Fitting a nanobody to the helical surface of a TetR-like domain

A helical protein surface that mixes hydrocarbon with charge poses a double problem: a binder has to cover the nonpolar side chains while leaving the charged ones either in water or paired with a suitable partner. The site studied here, on a TetR-like C-terminal domain-containing protein from Phyllobacteriaceae, was of this kind, with alanine, leucine and isoleucine lying among glutamates and lysines. Every structure and effect described below was computed by a predictive model, not measured.

The target sequence was: MTAVAEQAMSRLTEAVSAELKTTGDADPIAGLRAIGQGYLNWALANPTHFQVISSRTLIDFHGSEKLVAENEAIRLIMEKLIDDARRRGLLRHGIEIEDLIFSSRAFIYGVARMWIDGHFLEWRIERPAAQAMSAALDMFILSIGAEVAQ

The starting binder, a nanobody of 124 residues, was: QVQLQESGGGLVQAGGSLRLSCAASEHSEAIHVSGWFRQAPGKEREFVAAIDGYSGSTYYADSVKGRFTISRDNAKRTQYLQMSSLKPEDTAVYYCAAALLPVTDFEASDYNYWGQGTQVTVSS

Numbering runs sequentially along each chain and follows no antibody scheme. In the starting model, the binder's third loop, CDR3, placed L100 against target A73, L76 and I77, and L101 against target T13, S17 and I77. Binder P102 also met target T13 and S17, while binder D105 and D110 formed salt bridges with target K21. CDR1 lay near target E72, CDR2 reached target K66 and E70, and binder Q1, N112 and Y113 gathered around target K80. Each variant was built on the best design so far and compared with it.

With E29L, L100W and S109K, the complex was predicted to be far less stable. Binder E29 in CDR1 and S109 in CDR3 had only grazed target A69 and D25, respectively, whereas L100 had sat on a nonpolar patch. The variant could not be placed reliably, so its new contacts were unknown. Tryptophan may have been too bulky for that patch, but the three effects could not be separated. The starting design was kept.

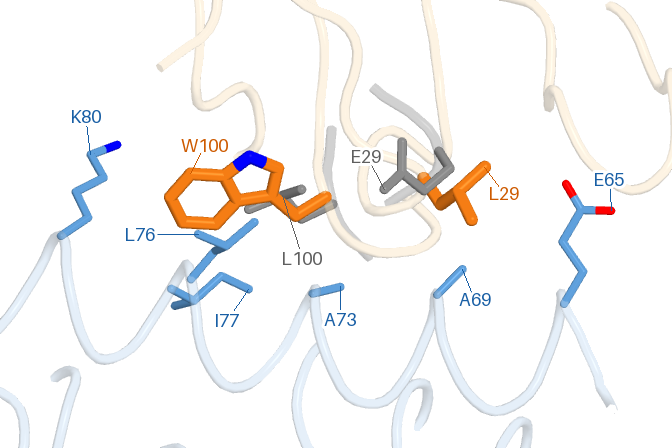
Binder L100W and E29L near target A69, A73, L76 and I77, with old side chains in gray, new ones in orange and target residues in blue. Here and below, any dashes link polar atoms that lie close in one sampled model; the discussion ignores those that don't recur across predictions.

E29Y alone improved the predicted affinity. Where glutamate had made only glancing contact with target A69, tyrosine rested against both A69 and E72. An aromatic ring can cover the helix surface left exposed by a small alanine, and removing a negative charge near target E72 may also have helped. This variant became the best design so far.

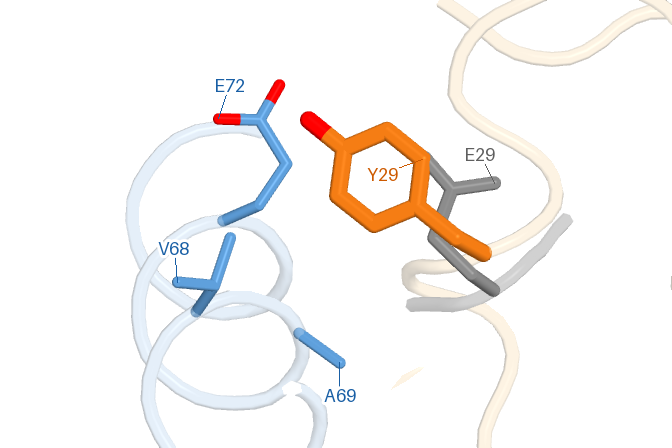
Binder E29Y beside target V68, A69 and E72.

Combining H27E, Y29R and L101T greatly diminished the computed affinity, and the substitutions were dropped. Binder H27 in CDR1 had hydrogen-bonded to target E72 and leaned on L76. No dependable arrangement emerged for the variant, but each change had a plausible cost. Glutamate would face another acid, arginine would give up the newly gained ring packing, and threonine would offer target I77 less hydrocarbon than leucine had.

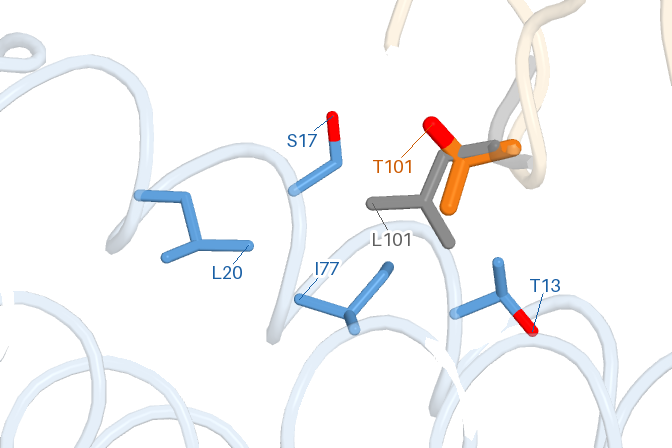
Binder L101T, overlaid on the earlier design's pose, with target T13, S17, L20 and I77.

The Y111F variant was predicted to bind about as well as the best design so far. Neither ring at this CDR3 position made lasting contact with the target, so the lost hydroxyl apparently had little role at the interface. The substitution was not adopted.

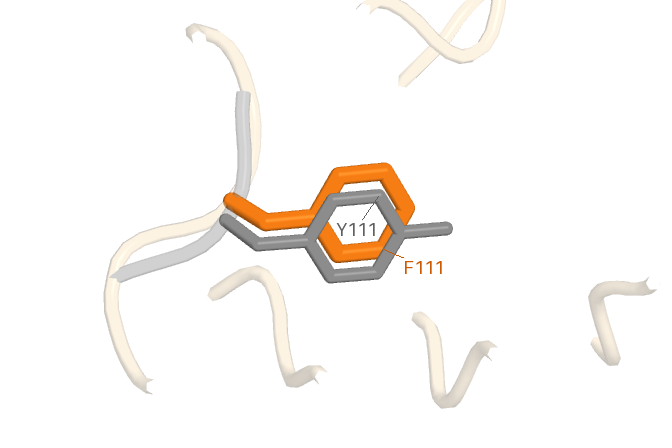
Binder Y111F, with no target residue near enough to be drawn.

Adding N112G and Y113K in CDR3 made the modelled binding much weaker, and both were discarded. Binder N112 had formed a backbone hydrogen bond with target K80, and Y113 had lain against the same lysine. The variant had no trustworthy bound structure. Glycine keeps its backbone atoms but may have loosened the loop, while lysine at 113 would replace a packing surface with a positive charge beside target K80.

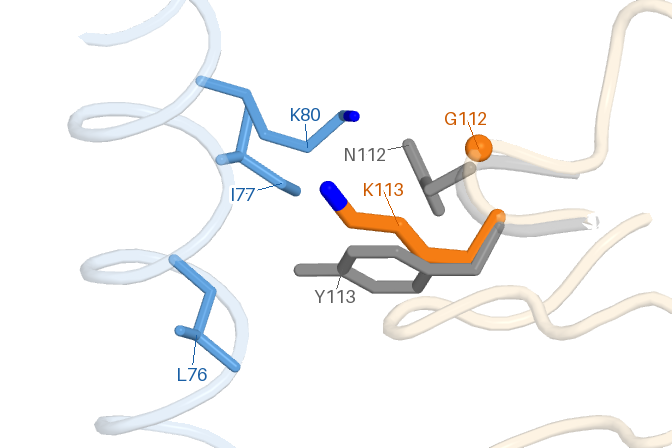
Binder N112G and Y113K, superimposed on the earlier design's pose, with target L76, I77 and K80.

The joint effect of H27R, H32R and L101F on predicted binding was favorable. Binder R27 kept the contact with target L76 and replaced histidine's hydrogen bond with salt bridges to E72 and E79, although it also came close to the like charge of target R75. Binder F101 retained leucine's contacts and reached target L20 as well. Position 32 in CDR1 only brushed target E70 before and after. Charge pairing and wider nonpolar coverage were thus the likeliest explanations, though no substitution was tested alone. All three were carried forward.

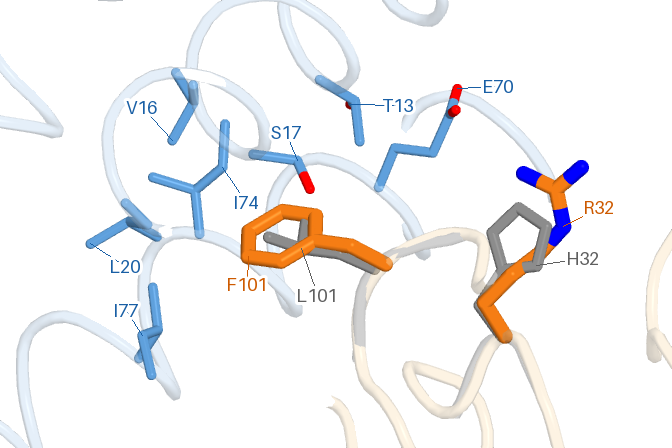
Binder L101F and H32R with target residues including T13, S17, L20, E70 and I77.

Following R27F and A30I, the modelled complex was much less stable, and its geometry was too uncertain to interpret. Phenylalanine could not have kept arginine's salt bridges to target E72 and E79. Binder A30, also in CDR1, had fitted against target E72 and A73, where a branched isoleucine may have lacked room. Neither substitution was kept.

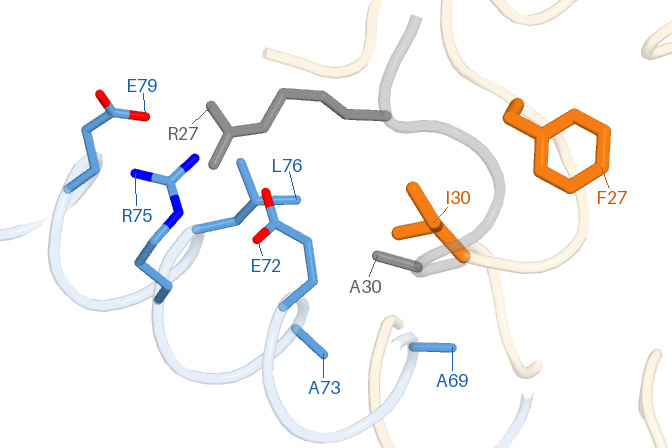
Binder R27F and A30I with target residues including E72, A73, L76 and E79.

A30Y by itself severely compromised the predicted affinity and was set aside. Alanine's methyl group had sat directly against target E72 and A73, and with tyrosine there the binder found no convincing placement. This single change suggested that the loop ran too close to the helix to admit a large ring. Tyrosine had helped just one residue away, a reminder that neighboring side chains can face very different surroundings.

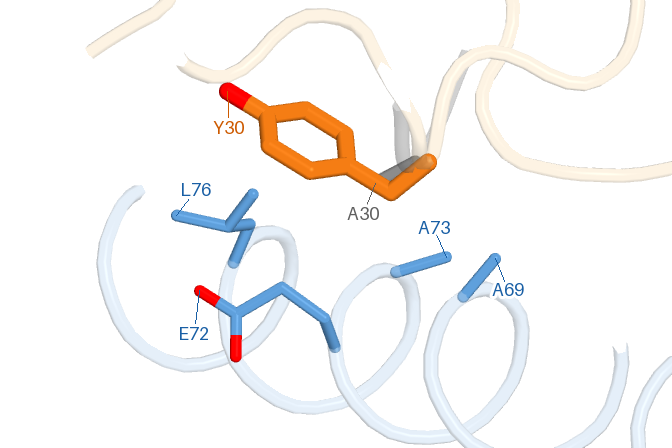
Binder A30Y beside target A69, E72, A73 and L76.

With L100I and F101T, computed affinity fell far below that of the best design so far, which stayed in place. The original pair had covered a surface running from target T13 and L20 to L76 and I77, and no new contacts could be assigned. Isoleucine matches leucine in size but branches nearer the backbone, and threonine is much smaller and more polar than phenylalanine. Both variants containing T101 had now fared badly, although it was accompanied by other changes each time.

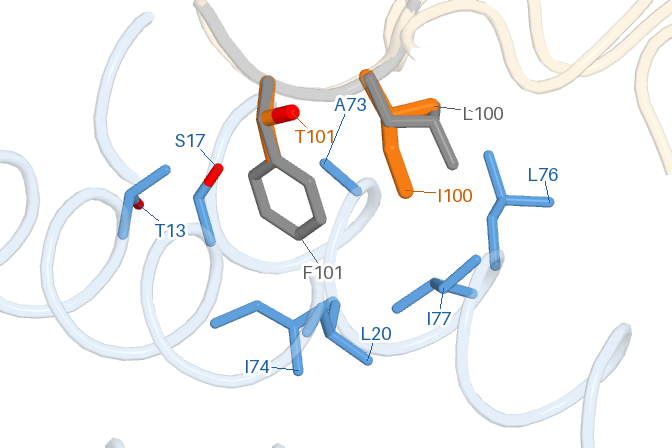
Binder L100I and F101T, overlaid on the earlier design's pose, with target residues including L20, A73, L76 and I77.

The variant carrying R27D, R32A and L100N was expected to bind far worse, and it too was dropped without a reliable structure. Aspartate would reverse the charge that had paired with target E72 and E79. Asparagine would set a polar amide on target A73, L76 and I77, whose side chains offer it no hydrogen bonds. Binder R32 had scarcely reached target E70, but a cost from its loss could not be excluded.

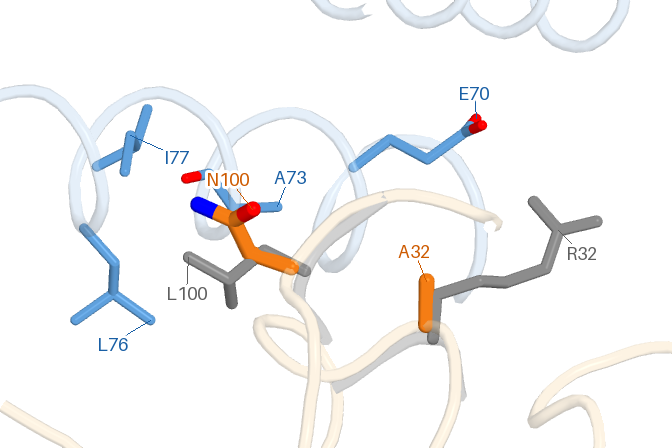
Binder L100N and R32A, placed on the earlier design's pose, with target E70, A73, L76 and I77.

Adding Y54F and Y111F tightened the predicted binding. In the best design so far, binder Y54 in CDR2 had rested on target E70 alone, whereas F54 lay against K66, A69 and E70. Position 111 still had no persistent contact. Because Y111F alone had been neutral in an earlier background, Y54F was the more likely source of the gain. Without its hydroxyl, the ring may have settled more easily onto alanine and the hydrocarbon stems of the charged residues. Both substitutions were carried forward.

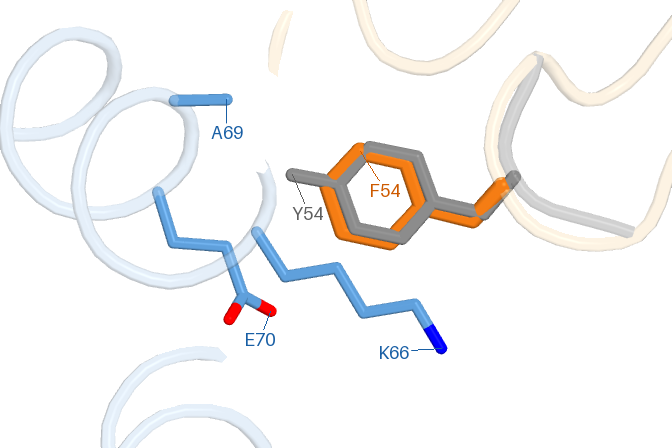
Binder Y54F beside target K66, A69 and E70.

N112H had essentially no effect on computed binding and was not kept. Histidine preserved the backbone hydrogen bond to target K80 and added packing against I77 and K80. The contacts did not explain why this brought no gain, and they showed that touching more of the target need not improve a design.

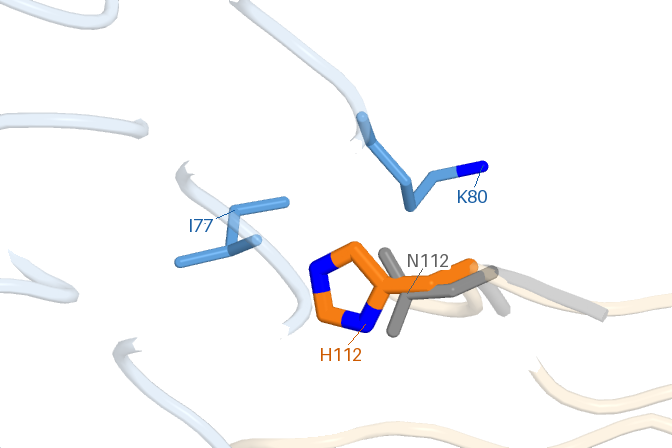
Binder N112H beside target I77 and K80.

With S55D and N112H together, the complex was predicted to be about equally stable. Binder H112 again met target I77 and kept the backbone bond to K80. Position 55 in CDR2 had no consistent partner as either serine or aspartate, so the new charge probably remained in water. The best design so far was unchanged.

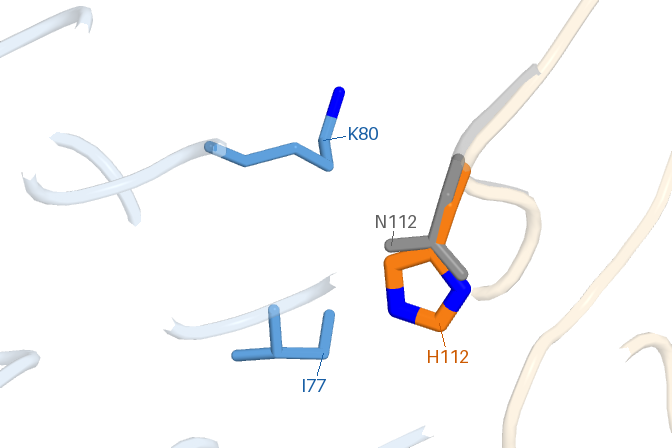
Binder N112H in the paired variant, with target I77 and K80.

A108E left the predicted affinity essentially unaltered and was not adopted. Neither alanine nor glutamate at this CDR3 position engaged the target steadily, which probably explained why a longer, charged side chain was tolerated.

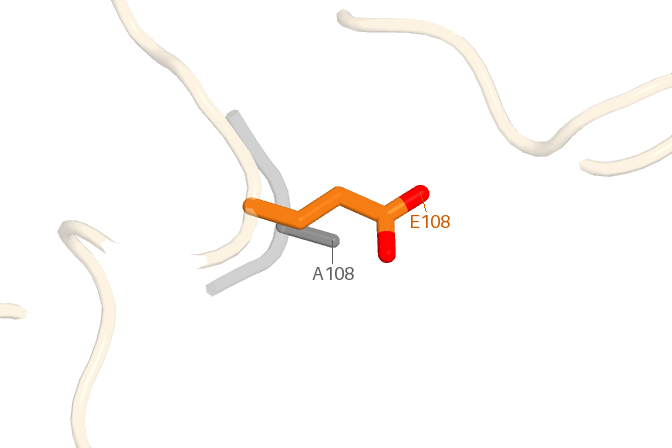
Binder A108E, with no target residue close enough to show.

Pairing S55D with A108E roughly retained the modelled affinity. Neither position held a regular contact before or after, and the two added acids apparently found nothing to attract or repel strongly. They were left out.

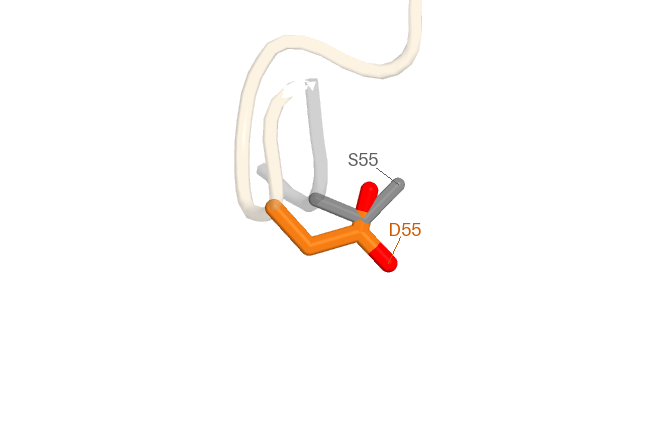
Binder S55D, with no target residue within drawing range.

The best design overall carried H27R, E29Y, H32R, Y54F, L101F and Y111F. It was predicted to bind far better than the starting nanobody, although confidence in its modelled interface was only moderate.

Its sequence was: QVQLQESGGGLVQAGGSLRLSCAASERSYAIRVSGWFRQAPGKEREFVAAIDGFSGSTYYADSVKGRFTISRDNAKRTQYLQMSSLKPEDTAVYYCAAALFPVTDFEASDFNYWGQGTQVTVSS

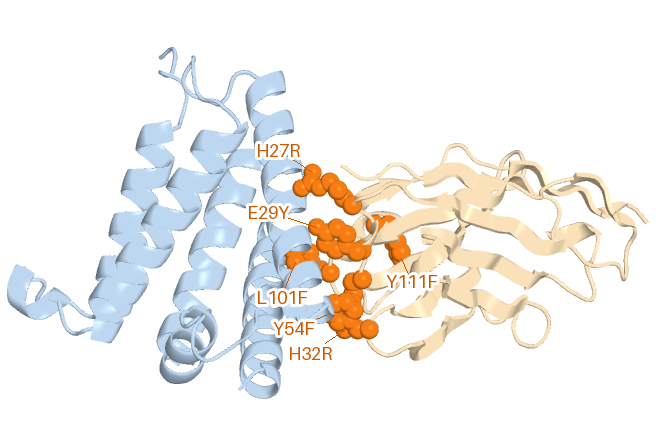
The whole final complex, with the target in pale blue, the binder in pale orange and the side chains that differ from the start as orange spheres.

For this target, the predictions favored a nonpolar center, with binder L100 on target A73, L76 and I77, and a large hydrophobic residue such as F101 extending to target L20. They favored a long, positive side chain at binder 27 between target E72 and E79, and a small alanine at binder 30. Aromatic rings suited the surface around target A69, with binder Y29 also covering target V68 and E72, and binder F54 covering target K66 and E70. Binder Q1, the backbone of N112 and the ring of Y113 held target K80, and Q1 also hydrogen-bonded to target E79 and the backbone of L76. The starting salt bridges to target K21 were not among the final contacts.

The predictions argued most directly against a bulky ring at binder 30. On the less specific evidence of combined substitutions, they also discouraged an acid or phenylalanine at 27, replacing leucine at 100, threonine at 101, and glycine with lysine at 112 and 113. The changes tried at binder 55, 108 and 111, which lacked steady contact with the target, were tolerated but showed no predicted benefit of their own.